The target is a carrier domain-containing protein from Actinomycetes, possibly a single domain of it.

Target sequence: MPDTTDTRAAIEAAARDQLSLVLVPEVEPEAIDPGADMVAAYGLTSLNKVLFLTEVCEETGVDLAHFTEHDLADMKTLGDVTEALARHHHATTGA

Starting antibody Fv, numbered sequentially along each chain: VH: QVQLKQSGPGLVAPSQSLSITCTVSGFSSSTYIVSWVRQPPGKGLEWLGVIVNPDFGLYNSALKSRLTISKDNSKSQVFLKMNSLQSEDTARYYCASLVSIRQYTFYWGQGTSVTVSA VL: DVLMTQSPLSLPVSLGDQASISCRSSQSLVNSQGPNYIEWYLQKPGQSPKLLIYKLSKRASGVPNRFSGSGSGTDFTLKISRVEAEDLGVYYCFQQAQDPPTFGGGTKLEIK

Structure prediction before any mutation:
């Protein structure tokens, strides 16, 4: 496995990119506040949250199927997404 | 190439259940999103729901009580199940999957024509 | 649920004409960042729907630049600058700004 810091950074970069792609108006990946609630701050819809998370999981090798509905609901910020995926990336030893 | 192939019954008796299978091929990952849409004869499109993993989906509120979408990742299959069918459920049922958020490209199944008649 | 009302129901045109199709939502689709989750689809007879526009105004891959989407609040428009024969069919708007996502009733674009 790569260093935990490198893995987390790769997951965050993927999450920033994919979140940027689903938002309207578009927000530059670098400008996304990782502590901001994605619904309140950026208008993320339920469907676009599903699309966004699916693509991040695909790019990073995390299996989205391991998350419960409650887990997905608790991912309110980009930081939450990065942390949750990083935790499961280690548990599954990647893909 | 990405393909969605549908299978299921064409004729269903009232009060019975519908089950349609959407088999997805050409994806490199088991992580994919499949939406379901139906179209009654001569009428418009109606969104039914979407599934992304076995435990999470979003559903049309009017149909939620009798509609279940499920997924079998090992077979790359998504299932639409609807109970208590009536004549107004007669429609062509489609599955569709988004391939890439960046290009925002959907692939659609061929559709399954379902007739509910006595 | 958000009702999406399209007008006109039928829009007869000559090839080369500009066409404009309206979609109105029963409630505002503005979020903190503005109206943003409108899609437009074209369905030709005997075919599955095809995505034309997403995120209000972005063209899907392979969609010609003669198609444009716009709008705000409750009022959304699809424009076709010069109608070609391949553009004929039924157009549907679709919102995913509020759950559940819903389609409009359709507008048939047809030759005069």
């Amino acid at each position: 496995m790569p260093d935990t810091t490198d893995t987390r950074a790769a997951i965050e970069a993927a999450a920033r990119d994919q979140l940027s792609l689903v938002l309207v108006p578009e927000v530059e990946p670098e400008a996304i506040d990782p502590g901001a609630d994605m619904v309140a701050a950026y208008g993320l819809t339920s469907l676009n949250k599903v699309l966004f998370l699916t693509e991040v999981c695909e790019e990073t090798g995390v299996d989205l199927a391991h998350f419960t509905e409650h887990d997905l609901a608790d991912m309110k910020t980009l930081g939450d997404v990065t942390e949750a995926l990083a935790r499961h990336h280690h548990a599954t030893t990647g893909a | 190439q990405v393909q969605l192939k549908q299978s299921g019954p064409g004729l269903v008796a009232p009060s019975q259940s519908l089950s349609i299978t959407c088999t997805v091929s050409g994806f490199s990952s088991s992580t994919y999103i499949v939406s379901w849409v139906r179209q009654p004869p001569g009428k418009g499109l109606e969104w039914l729901g979407v599934i992304v993993n076995p435990d999470f989906g979003l559903y049309n509120s009017a149909l939620k009580s009798r509609l279940t979408i499920s997924k079998d990742n090992s077979k790359s299959q998504v299932f639409l199940k609807m109970n208590s069918l009536q004549s107004e459920d007669t429609a062509r049922y489609y599955c569709a999957s988004l391939v890439s958020i960046r290009q925002y490209t959907f692939y659609w199944g061929q559709g399954t024509s379902v007739t509910v008649s006595a | 649920d958000v009702l999406m009302t399209q007008s006109p129901l039928s829009l007869p045109v000559s090839l080369g004409d500009q066409a404009s199709i309206s979609c109105r939502s029963s409630q505002s689709l503005v979020n903190s960042q503005g109206p943003n989750y409108i899609e437009w689809y074209l369905q030709k007879p005997g075919q599955s729907p095809k995505l034309l526009i997403y995120k209000l105004s972005k063209r899907a891959s392979g969609v010609p630049n003669r198609f444009s989407g716009s709008g705000s609040g409750t009022d959304f428009t699809l424009k076709i600058s010069r109608v070609e024969a391949e553009d004929l069919g039924v157009y549907y708007c679709f919102q995913q700004a509020q759950d559940p996502p819903t389609f409009g009733g359709g507008t048939k674009l047809e030759i005069k």

Every structure and outcome here reflects how a predictive model sees the interface, and none comes from an experiment.

## Round 1

Problem: Light-chain Tyr37 rests against target Thr45 and Asn48, heavy-chain Ser28 grazes target Glu58, and heavy-chain Tyr104 has no steady contact. How does the starting design, the initial reference, respond to light-chain p.Tyr37Lys with heavy-chain p.Ser28Met and p.Tyr104Thr?

Solution: Predicted affinity decreases. Lys37 keeps target Asn48 and hydrogen-bonds to the Val22 backbone, but the binder shifts and loses salt bridges to target Asp17 and Glu26. The missing aromatic ring may contribute.

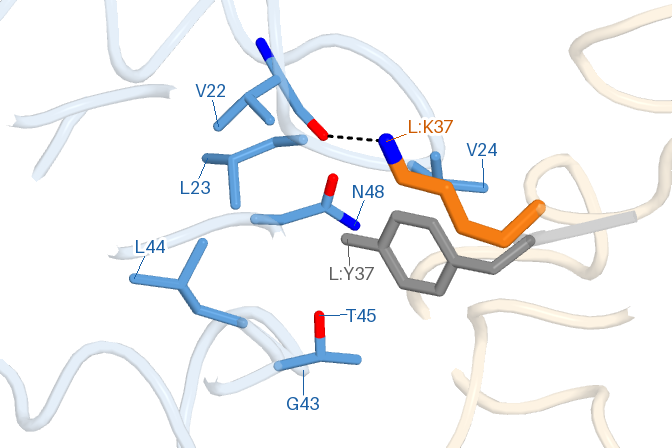
Light-chain p.Tyr37Lys (old side chain gray, new orange) near target Val22, Thr45 and Asn48 (blue). Only one of the repeated predictions is pictured each time, with dashes for its possible hydrogen bonds; the text counts only contacts that most of the models share.

## Round 2

Problem: Heavy-chain Ile101 contacts target Leu21, Val22, Leu51 and Glu55, heavy-chain Pro54 brushes target Ala65, and light-chain Asp99 hydrogen-bonds to target Ser46. What follows from heavy-chain p.Pro54Ser and p.Ile101Val with light-chain p.Asp99Glu?

Solution: The set is predicted to be tolerated. Val101 gives up only target Leu51, and Glu99 keeps the hydrogen bond, so similar chemistry probably suffices.

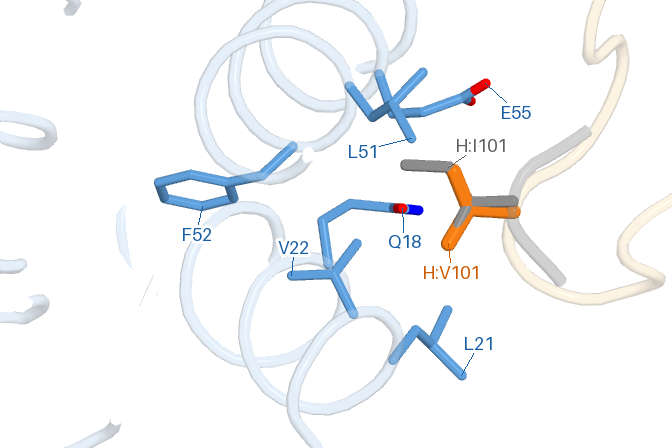
Heavy-chain p.Ile101Val near target Leu21, Val22, Leu51 and Glu55.

## Round 3

Problem: Heavy-chain Tyr32 skims target Thr54, and light-chain Ser32 skims target Ala40 and Ala41. What do heavy-chain p.Tyr32Ser and p.Tyr104Asn with light-chain p.Ser32Val do?

Solution: Predicted affinity holds steady. Val32 settles against target Ala41 and Tyr42, perhaps offsetting the lost salt bridge from light-chain Lys58 to target Glu26.

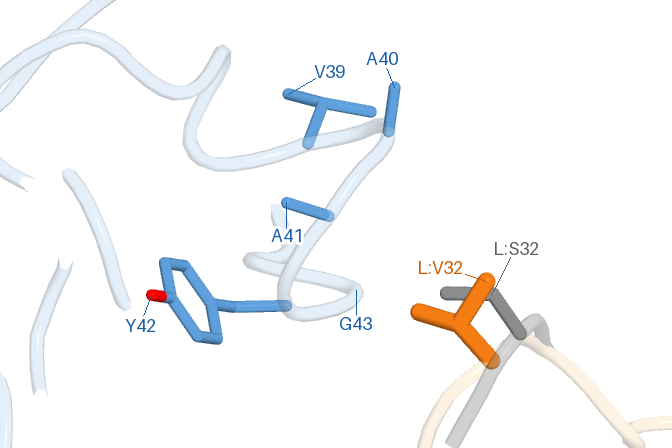
Light-chain p.Ser32Val near target Ala40, Ala41 and Tyr42.

## Round 4

Problem: Heavy-chain Ser29, in CDR-H1, lies against target Glu58. How does p.Ser29Asp fare?

Solution: It is predicted to be tolerated, although Asp29 brings a like charge near Glu58. A new contact between heavy-chain Thr31 and that glutamate may compensate.

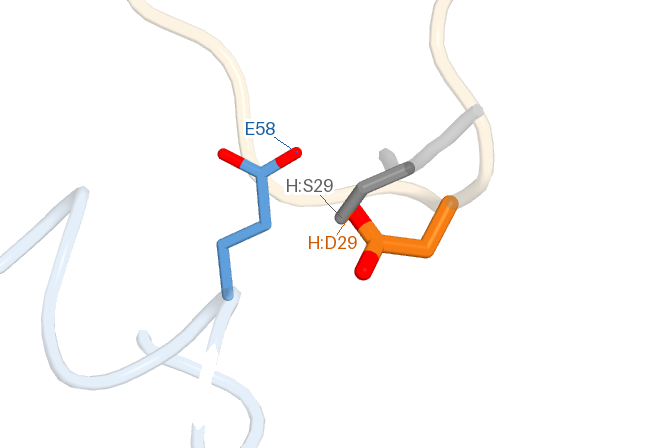
Heavy-chain p.Ser29Asp beside target Glu58.

## Round 5

Problem: Light-chain Lys55 hydrogen-bonds to the target Leu21 backbone and contacts Val22 and Val24, while heavy-chain Leu58 meets target Ser46. What happens with heavy-chain p.Leu58Ser plus light-chain p.Tyr37His and p.Lys55Leu?

Solution: A weaker binder is expected. His37 hydrogen-bonds to target Asn48 but leaves Thr45, Leu55 cannot make lysine's hydrogen bond, and Ser58 loses contact. The salt bridge to target Asp17 also goes, so several losses may add up.

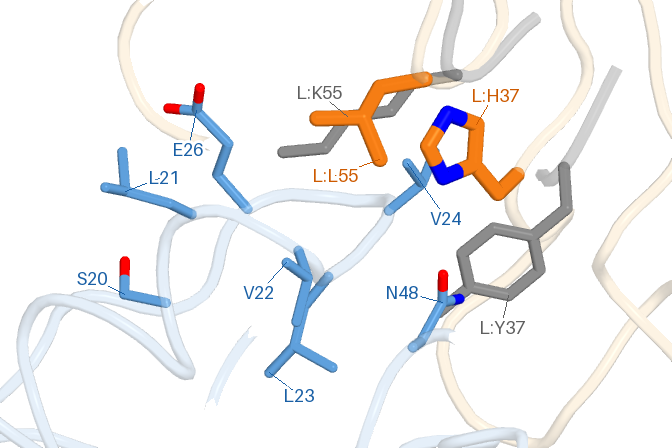
Light-chain p.Tyr37His and p.Lys55Leu near target Leu21, Val22, Val24 and Asn48.

## Round 6

Problem: In CDR-H3, heavy-chain Ser100 grazes target Glu55, and its neighbor Ile101 covers the target's Leu21, Val22 and Leu51. What comes of heavy-chain p.Ser100Arg and p.Ile101Tyr with light-chain p.Lys55Trp?

Solution: The combination is predicted to destabilize the complex. The binder shifts, Tyr101 only brushes target Leu51, Trp55 retains just target Val24, and heavy-chain Arg102 loses target Asp17 and Leu21. Together, the larger side chains may crowd this patch.

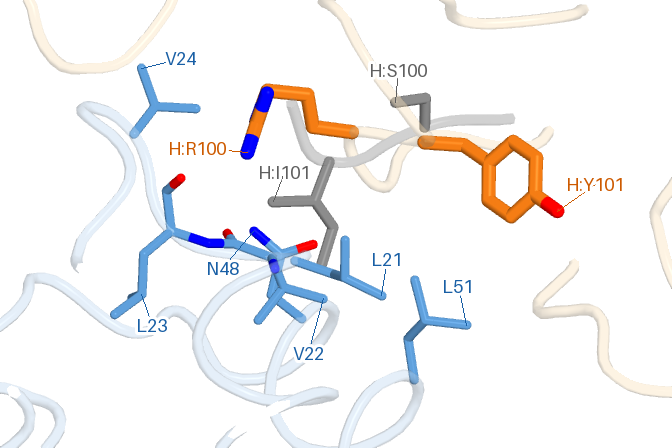
Heavy-chain p.Ile101Tyr and p.Ser100Arg near target Leu21, Val22 and Leu51, with the old binder laid onto the new pose.

## Round 7

Problem: Heavy-chain Ile33 sits against Val50, Leu51 and Thr54 on a target helix. What is the effect of p.Ile33Met?

Solution: Predicted affinity is about the same. Met33 keeps only target Leu51, while heavy-chain Ser28 gains a hydrogen bond to target Glu58. Another hydrophobic side chain apparently serves here.

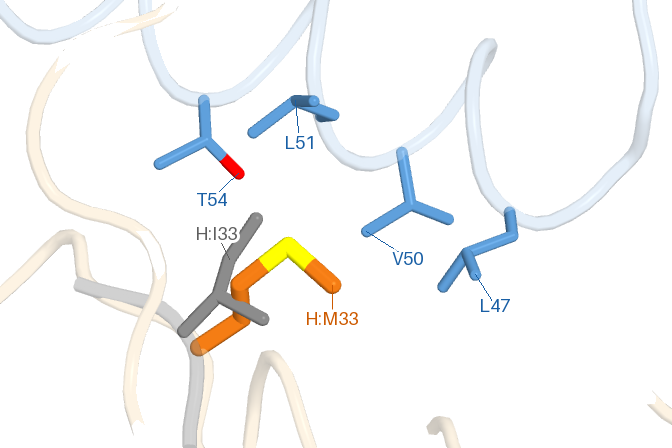
Heavy-chain p.Ile33Met near target Val50, Leu51 and Thr54.

## Round 8

Problem: Heavy-chain Phe56 contacts target Val50, Glu69 and Leu72, and light-chain Ala97 skims target Thr45. How do heavy-chain p.Phe56Ile and p.Ile101Val with light-chain p.Ala97Ser compare?

Solution: They are predicted to be tolerated. Ile56 trades target Val50 for Phe67 and Thr68, suggesting that a ring is optional, and Val101 again gives up target Leu51.

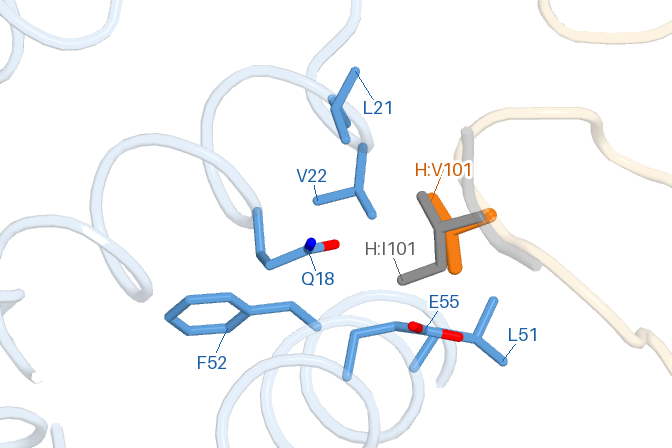
Heavy-chain p.Ile101Val beside target Leu21, Val22 and Leu51.

## Round 9

Problem: Heavy-chain Thr31, in CDR-H1, leans on target Thr54. What does p.Thr31Asn do?

Solution: Predicted affinity increases sharply, and this design becomes the reference. Asn31 contacts target Glu58 and hydrogen-bonds to the backbone of Val62 and Leu64, while heavy-chain Ser28 bonds to Glu58. The amide, able to both donate and accept hydrogen bonds, probably reaches backbone groups that the shorter threonine cannot.

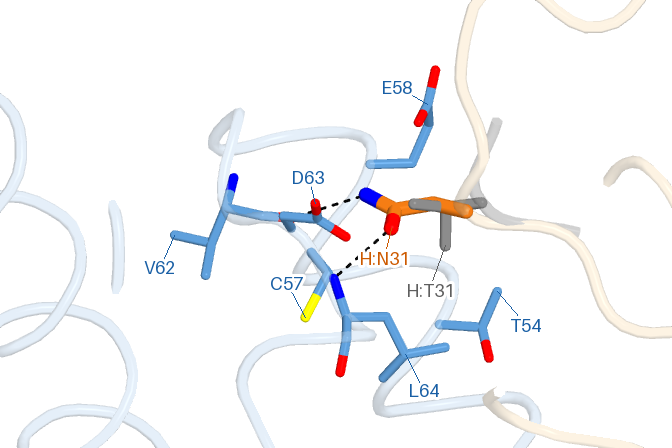
Heavy-chain p.Thr31Asn near target Thr54, Glu58, Val62 and Leu64.

## Round 10

Problem: Heavy-chain Asp55 lightly touches target Phe67 through Glu69, and light-chain Gln33 now only grazes target Ala40 and Gly43. What results from heavy-chain p.Asp55Asn and p.Ile101Leu with light-chain p.Gln33Arg?

Solution: An equally strong binder is expected, more or less. Leu101 keeps isoleucine's partners, plausibly through similar size and hydrophobicity. Arg33 reaches target Pro25 and Tyr42 without evident benefit.

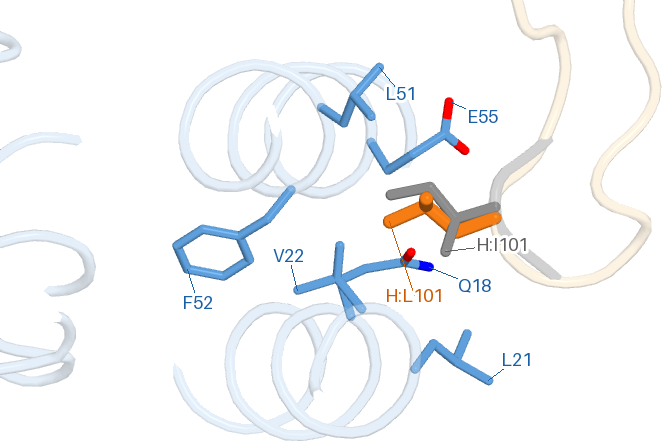
Heavy-chain p.Ile101Leu near target Leu21, Val22, Leu51 and Glu55.

## Round 11

Problem: Heavy-chain Ile33 contacts target Leu51 and Thr54, while heavy-chain Tyr32 and Ser100 skim target Thr54 and Glu55, respectively. What about heavy-chain p.Tyr32Pro, p.Ile33Gly and p.Ser100Glu?

Solution: The set is predicted to be severely damaging. None of the new residues holds a steady contact, and heavy-chain Asn31 loses its bonds to the target backbone. Proline and glycine may reshape CDR-H1, though no mutation can be blamed alone.

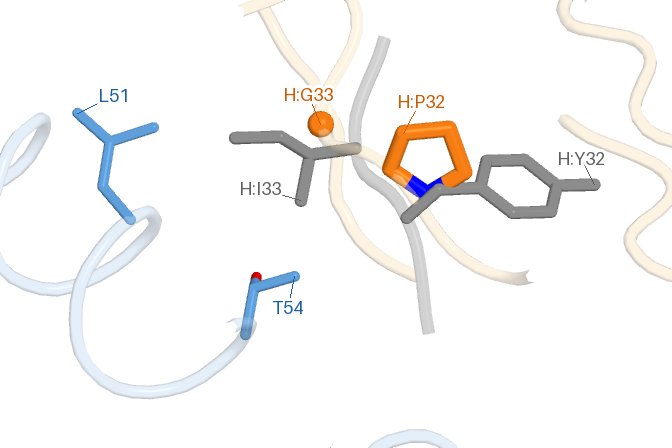
Heavy-chain p.Ile33Gly and p.Tyr32Pro near target Leu51 and Thr54.

## Round 12

Problem: Light-chain Gln33, in CDR-L1, brushes target Ala40 and Gly43. Does p.Gln33Asn matter?

Solution: Predicted affinity is essentially unchanged. Asn33 only grazes target Ala41 and Tyr42, so one marginal contact seems to replace another.

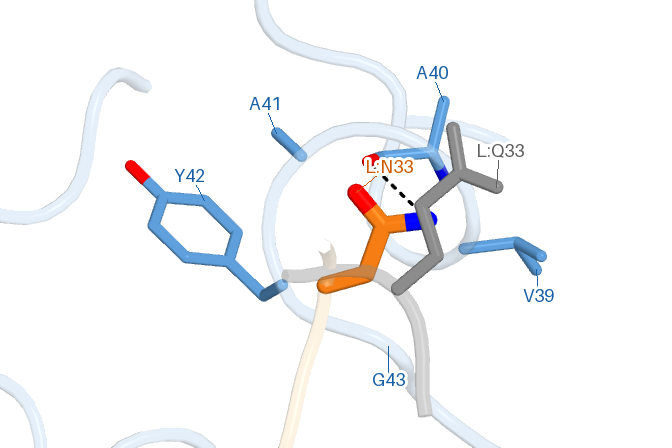
Light-chain p.Gln33Asn near target Ala40, Ala41, Tyr42 and Gly43.

## Round 13

Problem: Heavy-chain Asn31 contacts target Glu58 and bonds to the backbone of Val62 and Leu64. How does p.Asn31Arg fare?

Solution: It is predicted to destabilize the complex. Arg31 touches Glu58 without forming a salt bridge, the backbone bonds vanish, and heavy-chain Ser28 and Ser29 lose their bonds to Glu58. Fit seems to matter more here than opposite charge.

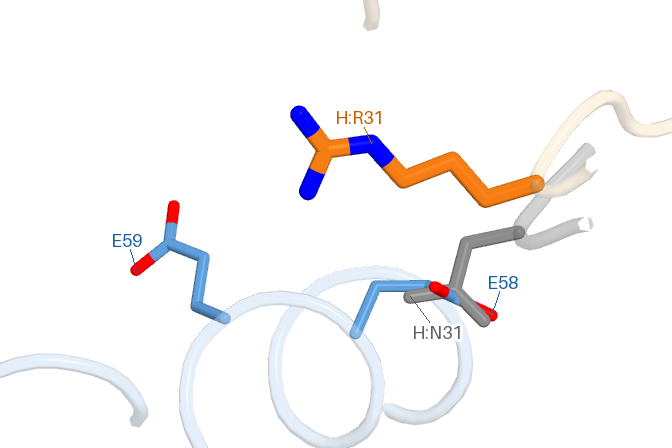
Heavy-chain p.Asn31Arg near target Glu58 and Glu59, with the old binder laid onto the new pose.

## Round 14

Problem: Heavy-chain Ser28 hydrogen-bonds to target Glu58. What follows from p.Ser28Gly?

Solution: The mutation is predicted to be tolerated. Gly28 has no steady contact, while heavy-chain Asn31 picks up target Cys57. The serine's bond appears dispensable.

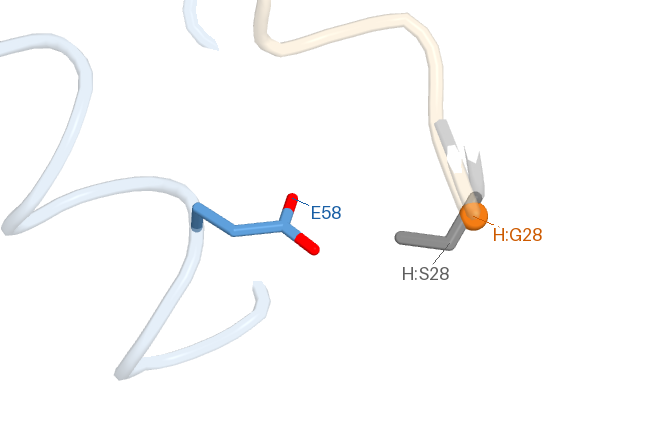
Heavy-chain p.Ser28Gly beside target Glu58.

## Round 15

Problem: Heavy-chain Val99 skims target Glu55, light-chain Pro35 rests on target Val24 and Gly43, and light-chain Gln33 remains marginal. What do heavy-chain p.Val99Arg with light-chain p.Gln33Asn and p.Pro35Gly do?

Solution: The set is predicted to be advantageous and becomes the reference. Asn33 now lies against target Pro25 and Tyr42, and light-chain Asn31 bonds to the target Val24 backbone. Heavy-chain Asn31 adds a bond to target Glu58. Arg99 and Gly35 make only faint contacts, but glycine may let CDR-L1 resettle, and arginine may suit the acidic surface. Since p.Gln33Asn alone was neutral, at least one of them probably contributes.

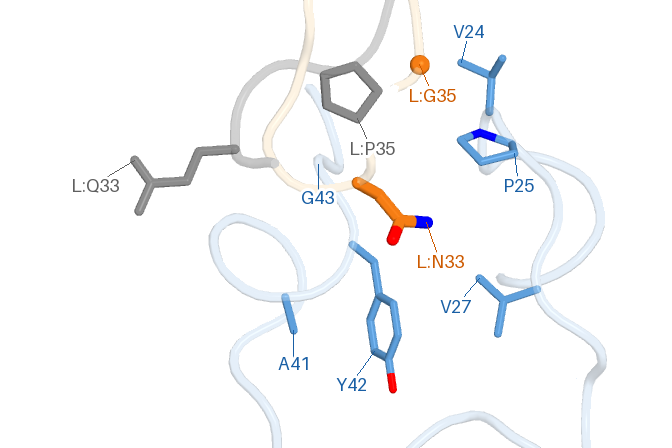
Light-chain p.Gln33Asn and p.Pro35Gly near target Val24, Pro25 and Tyr42, with the old binder laid onto the new pose.

## Round 16

Problem: Heavy-chain Asn31 bonds to target Glu58, Val62 and Leu64, heavy-chain Leu98 contacts target Leu51, and light-chain Asn33 meets target Pro25 and Tyr42. What happens with heavy-chain p.Asn31Gly and p.Leu98Ile plus light-chain p.Asn33Asp?

Solution: A much weaker binder is expected. Ile98 and Asp33 keep their partners, whereas Gly31 has no side chain to make asparagine's bonds. That loss is the likeliest cause, though it is not isolated.

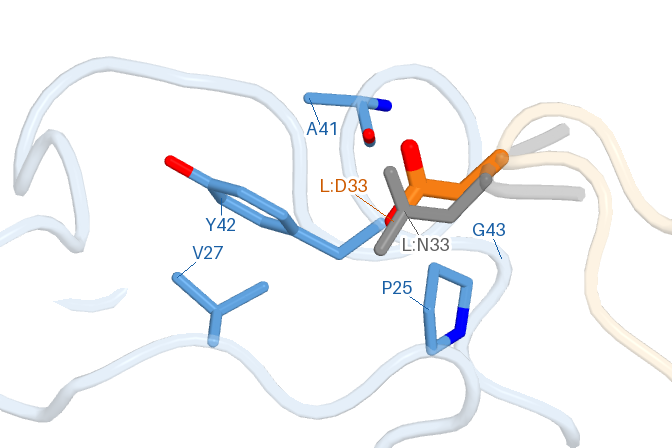
Light-chain p.Asn33Asp near target Pro25 and Tyr42.

## Round 17

Problem: Light-chain Lys55 now bonds to the target Leu21 and Leu23 backbone and forms a salt bridge with Glu26. Heavy-chain Ile101 still covers its hydrophobic patch, and heavy-chain Asp55 has no steady contact. How do heavy-chain p.Asp55Ala and p.Ile101Trp with light-chain p.Lys55Trp compare?

Solution: Predicted affinity stays about level. Trp55 lies against target Leu21, Val22 and Val24, while Trp101 meets target Gln18 and makes a backbone hydrogen bond to Glu55. Heavy-chain Ser100 and Tyr104 take up target Leu51. New packing may offset the lost polar contacts, including the salt bridge to target Asp17.

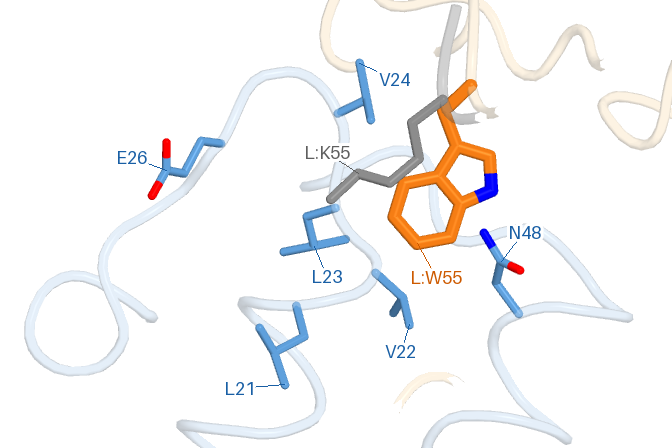
Light-chain p.Lys55Trp near target Leu21, Val22, Val24 and Glu26.

## What the predictions favor

The best design comes from round 15 and is expected to bind far more strongly than the start. It carries heavy-chain p.Thr31Asn and p.Val99Arg with light-chain p.Gln33Asn and p.Pro35Gly.

Its sequence: VH: QVQLKQSGPGLVAPSQSLSITCTVSGFSSSNYIVSWVRQPPGKGLEWLGVIVNPDFGLYNSALKSRLTISKDNSKSQVFLKMNSLQSEDTARYYCASLRSIRQYTFYWGQGTSVTVSA VL: DVLMTQSPLSLPVSLGDQASISCRSSQSLVNSNGGNYIEWYLQKPGQSPKLLIYKLSKRASGVPNRFSGSGSGTDFTLKISRVEAEDLGVYYCFQQAQDPPTFGGGTKLEIK

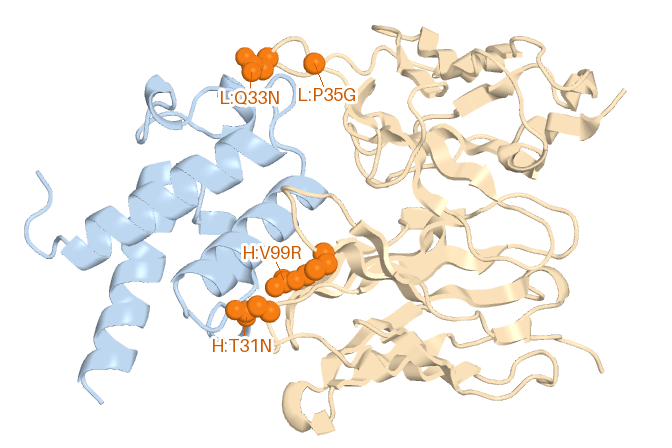
The whole final complex, with the target pale blue, the binder pale orange and side chains that differ from the start as orange spheres.

Above all, the predictions favor asparagine at heavy-chain 31, bonding to target Glu58 and the backbone of Val62 and Leu64. They favor hydrophobic side chains at heavy-chain 33, 98 and 101, over target Val50, Leu51, Leu21 and Val22, and at heavy-chain 56, by target Leu72. Size has some latitude at 33, 56 and 101.

In the light chain, the favored design has Tyr37 against target Asn48, and Asn33 with Gly35 near the target's Pro25 loop, a pairing tested only alongside heavy-chain Arg99. Salt bridges from heavy-chain Arg102 to target Asp17, and from light-chain Lys55 and Lys58 to target Glu26, suit this acidic surface but can be traded for other contacts.

The predictions argue against arginine at heavy-chain 31. With less certainty, because the mutations came in groups, they also disfavor glycine there, proline and glycine at heavy-chain 32 and 33, replacing light-chain Tyr37, and enlarging heavy-chain 100 and 101 together.